Interviewer: What is the target?

Designer: It is a hemerythrin domain-containing protein from Sphingobium, possibly just one domain of it. The binder is a 73-residue minibinder.

Interviewer: The target sequence is: MELGYLQAEHMALLELCQQVTSPATQRSGAEVGELIALRSKLNRILIRHLAKEDKHLYPALRASGNGRIATLASQYHAETGHLGDLWADLMKAWPDCRIFQEPDAFRAALRPALEALVDRIQREEQMLYPAYLESQGLSGIGIAPDQTSAA

The binder starts as: QEDLSDSELSSRWKALAAMMREAMKKDPDVSRETKKRLLFLLFKIYFELERRGLSEEAAEAEEAIEEMRRALQ

In silico complex, binder last:
Amino acid sequence: MELGYLQAEHMALLELCQQVTSPATQRSGAEVGELIALRSKLNRILIRHLAKEDKHLYPALRASGNGRIATLASQYHAETGHLGDLWADLMKAWPDCRIFQEPDAFRAALRPALEALVDRIQREEQMLYPAYLESQGLSGIGIAPDQTSAA
Amino acid sequence: QEDLSDSELSSRWKALAAMMREAMKKDPDVSRETKKRLLFLLFKIYFELERRGLSEEAAEAEEAIEEMRRALQ
């Protein structure tokens, strides 16, 4: 598994976090429609990102044979469920019609979830992904994914 | 921290903005990891500025976030 694809998803998620919080252009009906579309794209990318980590990243970390890495993986994996539940509850609470009626209230409700997402991305980049590289004997490998693994 | 006054938060924003300006002058010599660390600091201060209603500074931080994202590709 190449972290480059997960890190590209991080950059896309961060861009979407910025776009959904921009206040100046999202009060007209057309621009509220764009807010809804951005929210849906963010949710779709986030769900797939978390699923990839669940399927590939955490099993690899646990299989490393390193107790410190396995402990870190267990801590991060438990937190993934909370983030997913937070986002699912937010999506259920805010159907499109409610967002159209109360776009500023939706942005306010979204802000804590965006903060949790950004904090999680930072911790993955600074702690979890380096642990994965260490577990694979790849510490210090560059982040440019212009080469496909031949193995 | 959560206990910072608005004045202390504004001072931290100004310090971070200065660090960002220096990093952008030295690009491409600044590592990708340093750019990512700055980006995360920018997001953290942006959310706090926005929560406190410091709108002018929050807008400045948002522009800095966009600039740093572009520098990361």

Where do they meet?

Designer: The site is mostly helical. Target Leu14, Val118 and Ile121 offer a hydrophobic patch, bordered by polar Gln18, Thr21 and Gln122 and charged Glu15, Arg111, Glu115 and Glu125. The binder faces it with its second and third helices. All structures and outcomes here are computed, with nothing measured in a lab.

Interviewer: We begin on the binder's third helix, with Glu62 to Asn.

Designer: Predicted binding is much stronger, and this becomes the running best. Glutamate only rests against target Gln18 and Ser22. Asparagine keeps that packing and hydrogen-bonds to target Thr21 and Gln18, including the latter's backbone. Its short amide can both donate and accept hydrogen bonds, which probably suits this polar edge.

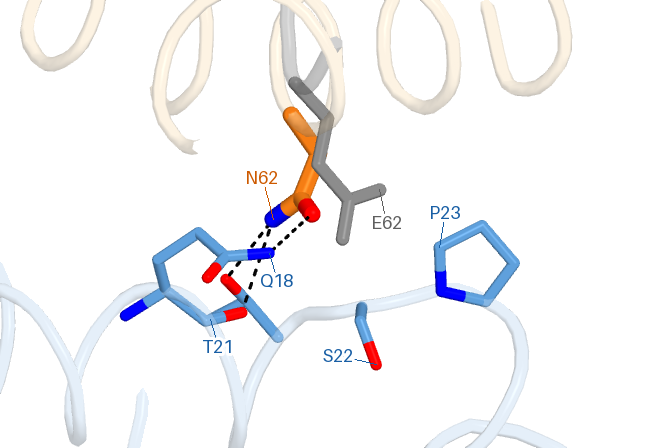
Glu62 to Asn beside target Gln18, Thr21 and Ser22, with the old side chain gray, the new one orange and target residues blue. Only one of the repeated predictions is pictured each time, with dashes for its possible hydrogen bonds; the discussion ignores those that don't recur across predictions.

Interviewer: What about Leu39 to Ile, Phe47 to Met and Asn62 to Ser together?

Designer: That ranks far worse than the running best. Binder Leu39 only grazed target Leu14, but Phe47 lay against target Arg111, Leu114, Glu115 and Val118, and Asn62 supplied hydrogen bonds. The variant has no reliable placement, so its contacts cannot single out a cause.

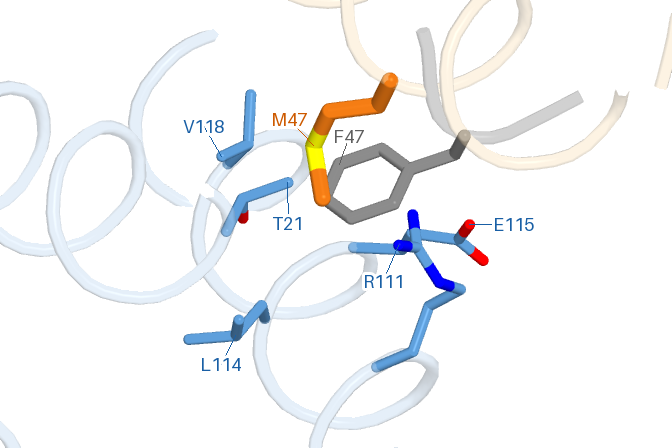
Phe47 to Met near target Arg111, Leu114, Glu115 and Val118.

Interviewer: And Phe40 to Leu, Phe43 to Asn and Tyr46 to Leu, all on the second helix?

Designer: The set is computed to be highly unfavorable, and its position on the target is uncertain. The phenylalanines covered the patch around target Leu14 and Val118, while the tyrosine hydrogen-bonded to target Thr21's backbone. Removing these rings together may strip away too much of the interface.

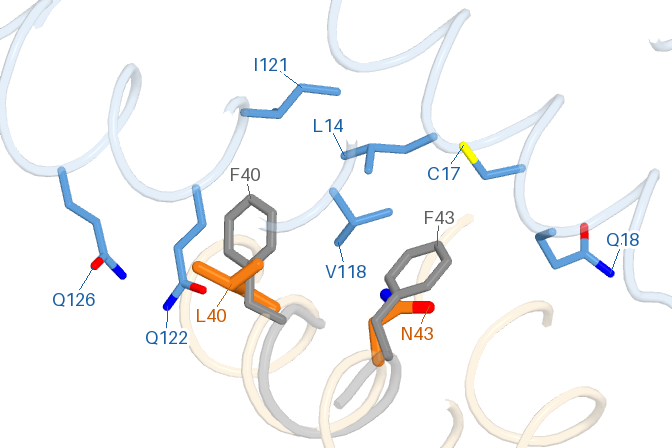
Phe40 to Leu and Phe43 to Asn, laid onto the earlier design's pose, near target Leu14, Val118 and Ile121.

Interviewer: How does Phe43 to Leu fare alone?

Designer: It ranks far worse. Leucine still touches target Leu14 and Val118 but no longer reaches Cys17, and binder Asn62 loses its backbone bond to target Gln18. A new salt bridge from binder Lys44 to target Asp119 does not compensate. The ring seems to fill this spot better.

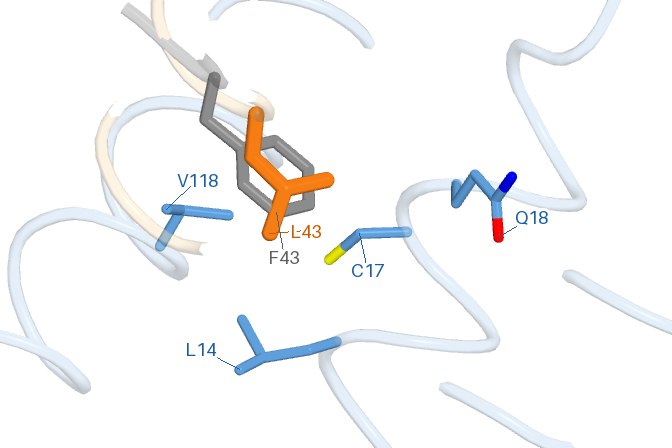
Phe43 to Leu among target Leu14, Cys17, Gln18 and Val118.

Interviewer: What does Ala59 to Leu do?

Designer: Predicted binding is essentially unchanged, so alanine stays. Leucine packs against target Pro23, which alanine hardly reaches, but that peripheral contact appears to add little.

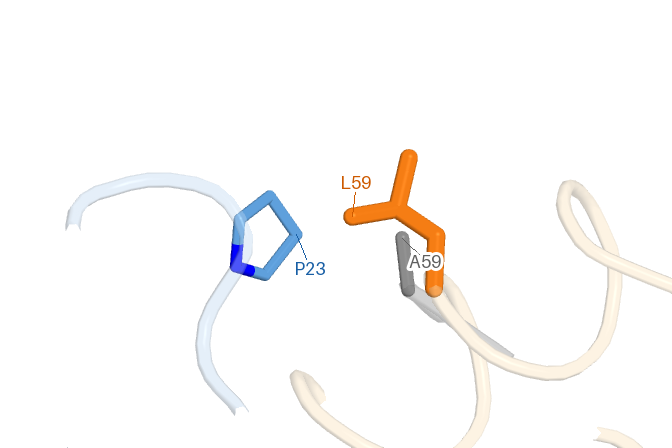
Ala59 to Leu beside target Pro23.

Interviewer: This round combines Glu50 to Asp, Glu66 to Lys and Arg69 to Ile.

Designer: It ranks better, and all three join the running best. Binder Asp50 keeps the salt bridge to target Arg111, and Lys66 packs against target Gln18 as glutamate did. Ile69 gives up a salt bridge to target Glu15 and a hydrogen bond to Gln18, but packs against both. Binder Asn62 also gains a bond to target Thr21's backbone. No single mutation can take the credit.

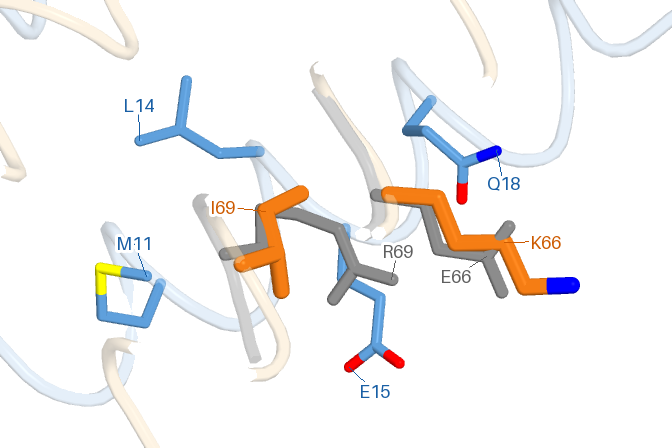
Arg69 to Ile and Glu66 to Lys near target Glu15 and Gln18.

Interviewer: What happens with Ile65 to Asn?

Designer: The ranking holds about level, and isoleucine stays. Asparagine largely loses the packing against target Gln18, while binder Phe43 picks up contact there, perhaps offsetting the loss.

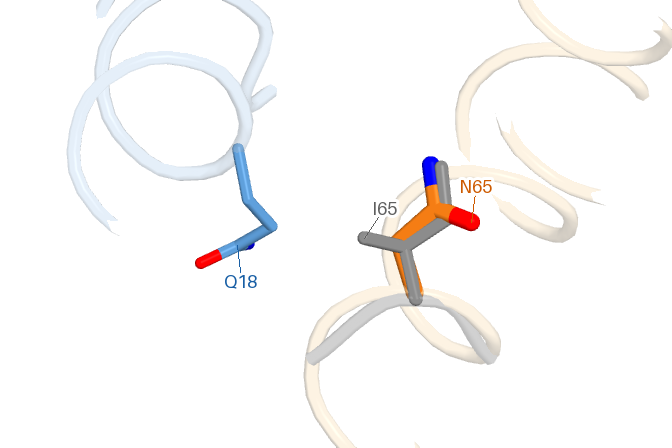
Ile65 to Asn beside target Gln18.

Interviewer: And its neighbor, Lys66 to Phe?

Designer: It is computed to be neutral, so lysine remains. Both side chains lean on target Gln18, suggesting that the positive charge is not essential.

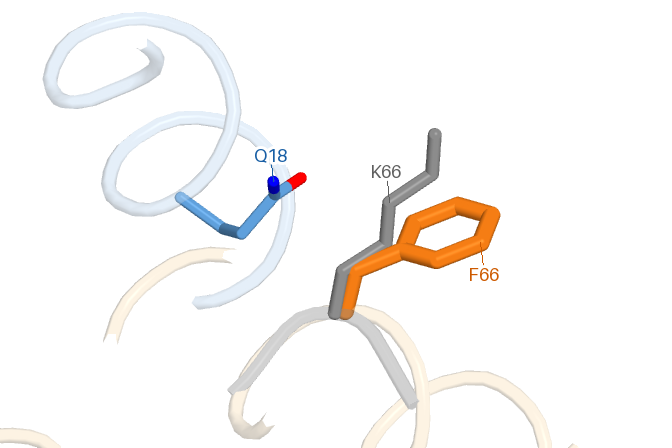
Lys66 to Phe beside target Gln18.

Interviewer: Take Phe40 to Lys, Phe47 to Trp and Asn62 to Met.

Designer: Predicted binding is much weaker. Binder Lys40 gains a salt bridge to target Asp119 and a hydrogen bond to Gln122, but leaves Leu14 and Ile121. Binder Trp47 spreads to target Thr21 and Arg111, while Met62 packs broadly but loses asparagine's hydrogen bonds. The added contacts plausibly cannot replace those bonds and the hydrophobic cover.

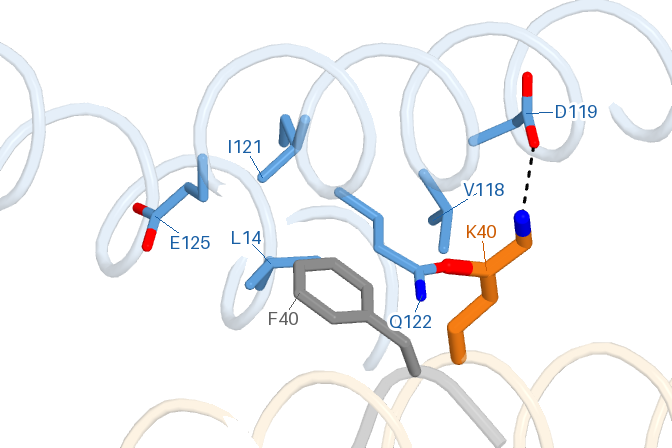
Phe40 to Lys near target Leu14, Val118, Asp119 and Gln122.

Interviewer: How about Phe40 to Ile, Phe47 to Leu and Ile65 to Met?

Designer: That ranks about the same and is not kept. Binder Ile40 retains only target Gln122, Leu47 loses target Val118, and Met65 still meets target Gln18. Binder Lys36 and Leu39 gain packing, so gains and losses may cancel.

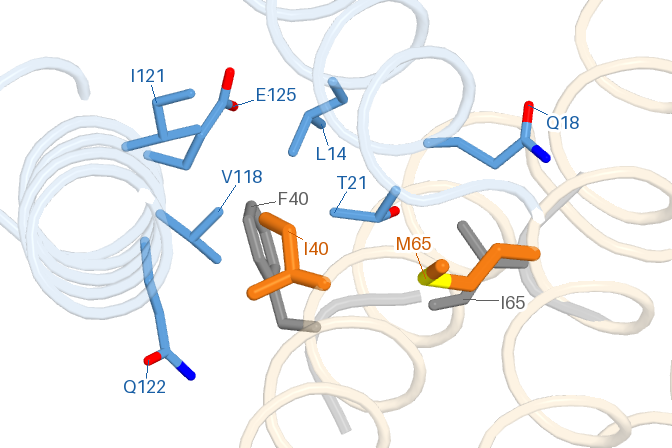
Phe40 to Ile and Ile65 to Met near target Leu14, Gln18, Val118 and Gln122.

Interviewer: What does Ala59 to Leu do on the current running best?

Designer: Predicted binding again hardly moves, and alanine stays. Leucine reaches target Pro23, while binder Asn62 loses its backbone bond to target Thr21 and binder Ile69 slips off target Gln18.

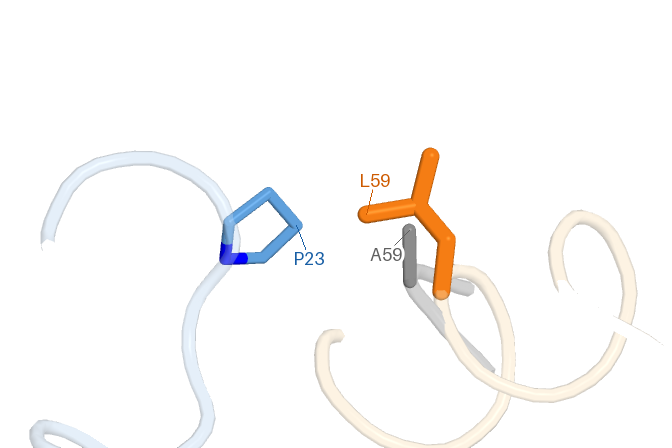
Ala59 to Leu next to target Pro23.

Interviewer: And Ile65 to Val?

Designer: The ranking is much the same, so we keep isoleucine. The smaller valine still packs against target Gln18, and this position looks tolerant.

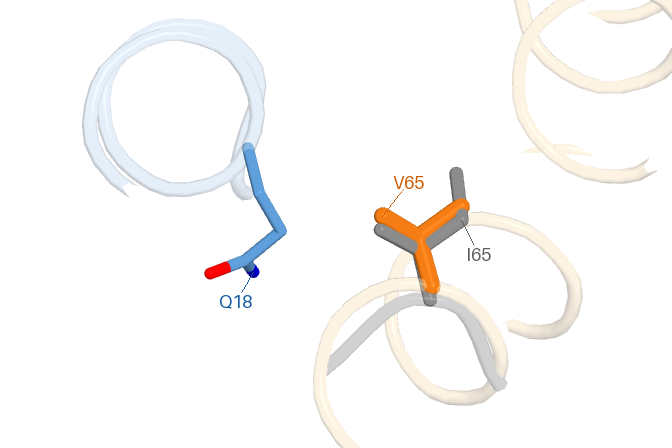
Ile65 to Val beside target Gln18.

Interviewer: What about reverting Asp50 to Glu?

Designer: That is computed to be neutral, and aspartate remains. Either acid pairs with target Arg111, with glutamate adding some packing. The earlier combined gain therefore probably owed little to shortening this side chain.

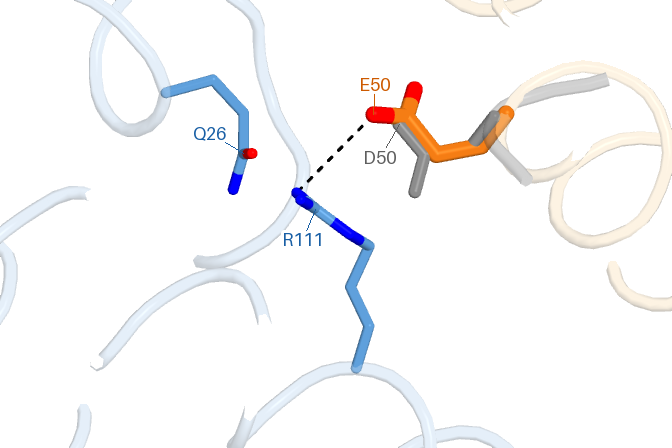
Asp50 to Glu near target Gln26 and Arg111.

Interviewer: Consider Phe40 to His, Tyr46 to Asp and Arg51 to Trp.

Designer: Together they rank worse. Binder His40 leaves the hydrophobic patch and touches only target Gln122. Binder Asp46 loses the backbone bond to target Thr21, and Trp51 makes no lasting contact where arginine paired with target Glu115. Any of these losses could contribute.

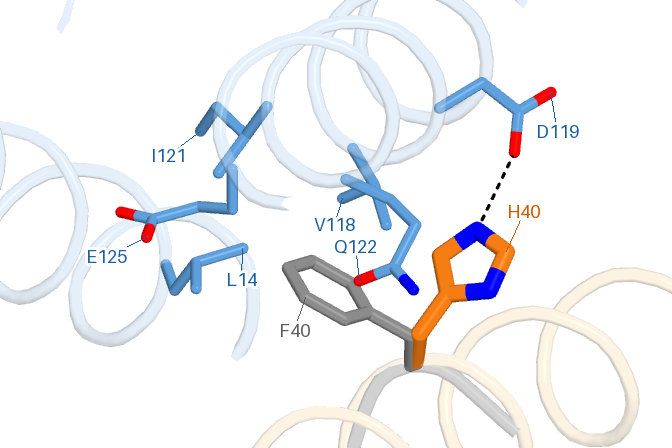
Phe40 to His near target Leu14, Val118, Ile121 and Gln122.

Interviewer: What does Phe47 to Leu do by itself?

Designer: Predicted binding is stronger, and it enters the running best. Leucine keeps target Glu115 but lets go of Leu114 and Val118, while binder Lys36 gains packing against target Glu125. The contacts do not readily explain the improvement, though a smaller side chain might let the helix settle better.

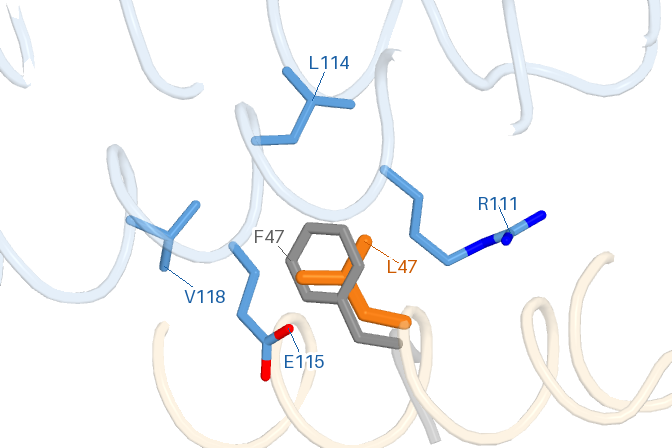
Phe47 to Leu near target Arg111, Leu114, Glu115 and Val118.

Interviewer: With that in place, how does Phe43 to Leu fare?

Designer: It is computed to be unfavorable. Leucine holds target Leu14 and Val118 but misses Cys17 and Gln18, again suggesting that the ring's reach helps.

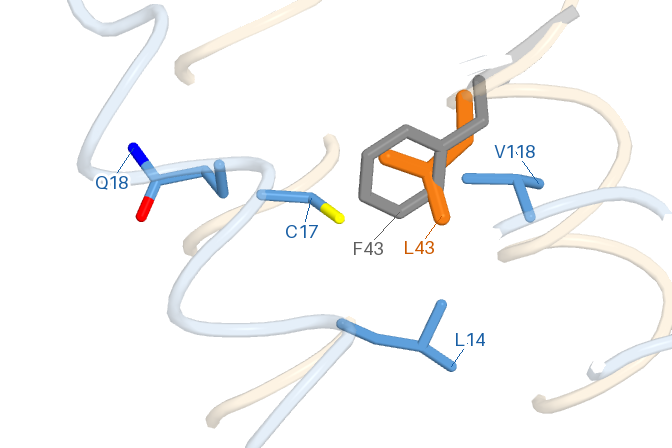
Phe43 to Leu near target Leu14, Cys17, Gln18 and Val118.

Interviewer: And Phe43 to Leu together with Asp29 to Pro and Leu41 to Glu?

Designer: This ranks about level with the running best and is not kept. Binder Leu43 loses the same contacts, Pro29 sits in a loop with no steady target contact, and Glu41 only brushes target Gln122. Binder Leu47 gains packing against target Arg111 and Leu114, which might compensate. The cost of losing the ring seems to depend on context.

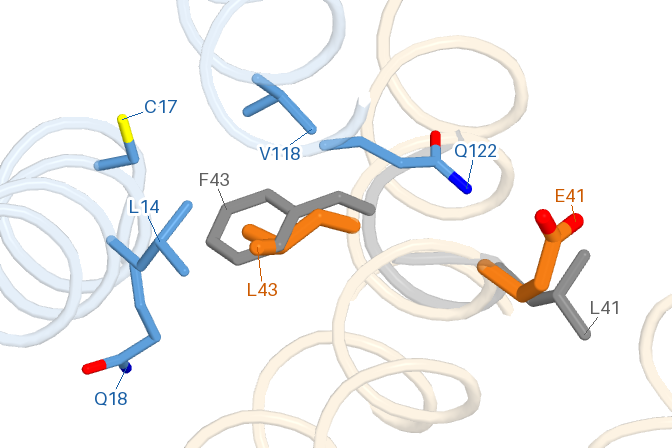
Phe43 to Leu and Leu41 to Glu near target Leu14, Cys17, Val118 and Gln122.

Interviewer: What about Leu41 to Glu alone?

Designer: Predicted binding is about the same, so leucine stays. It has no stable contact with the target, and glutamate scarcely meets target Gln122, so there is probably little to gain or lose.

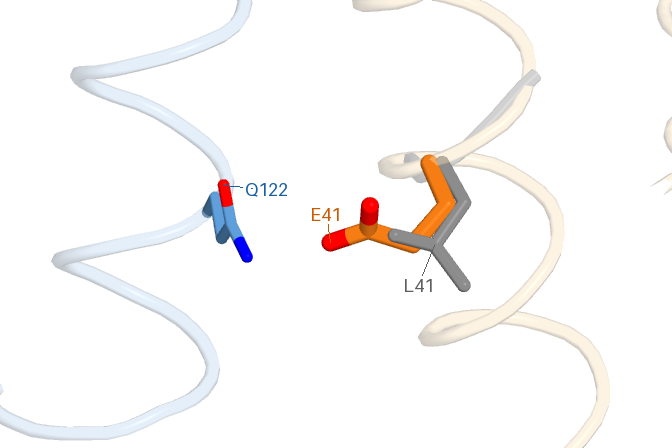
Leu41 to Glu near target Gln122.

Interviewer: And Leu38 to Val, Phe40 to Ile and Arg51 to Lys?

Designer: The combination ranks worse. Binder position 38 stays off the interface, and Lys51 packs against target Arg111 as arginine now does. Binder Ile40 loses target Leu14, Val118 and Ile121, and binder Glu33 comes near the like-charged target Glu125. The lost packing is a plausible cause, but Ile40 was tolerated in an earlier combination and is never tested alone.

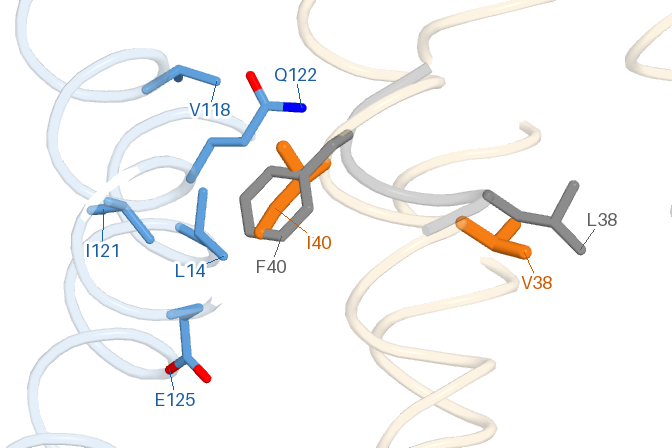
Phe40 to Ile and Leu38 to Val, with target Leu14, Val118, Ile121 and Gln122.

Interviewer: Which design is best overall?

Designer: The one carrying Phe47 to Leu, Glu50 to Asp, Glu62 to Asn, Glu66 to Lys and Arg69 to Ile. It ranks far better than the start, and its interface is confidently predicted.

Its sequence is: QEDLSDSELSSRWKALAAMMREAMKKDPDVSRETKKRLLFLLFKIYLELDRRGLSEEAAEANEAIKEMIRALQ

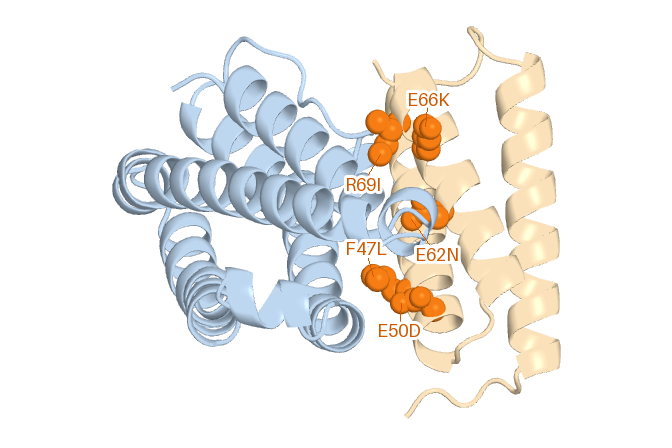
The whole final complex, with the target pale blue, the binder pale orange and side chains that differ from the start as orange spheres.

Interviewer: So what does this target want from a binder?

Designer: The predictions favor a small amide at binder position 62, hydrogen-bonding to target Gln18 and Thr21, and phenylalanine at 43, spanning target Leu14, Cys17 and Val118. They prefer leucine to phenylalanine at 47. Binder Phe40 on the hydrophobic patch and Tyr46 against target Thr21 look worth keeping, though that evidence comes from combined mutations.

Around that center, the favored design pairs binder Lys36 with target Glu125 and an acid at 50 with target Arg111, while binder Ile69 and Leu72 pack against target Glu15 and Met11. Binder positions 41, 59, 65 and 66 tolerate the changes tried. The predictions argue against shrinking Phe43, giving up Asn62 or making position 40 polar, and they show that extra contacts alone need not improve a design.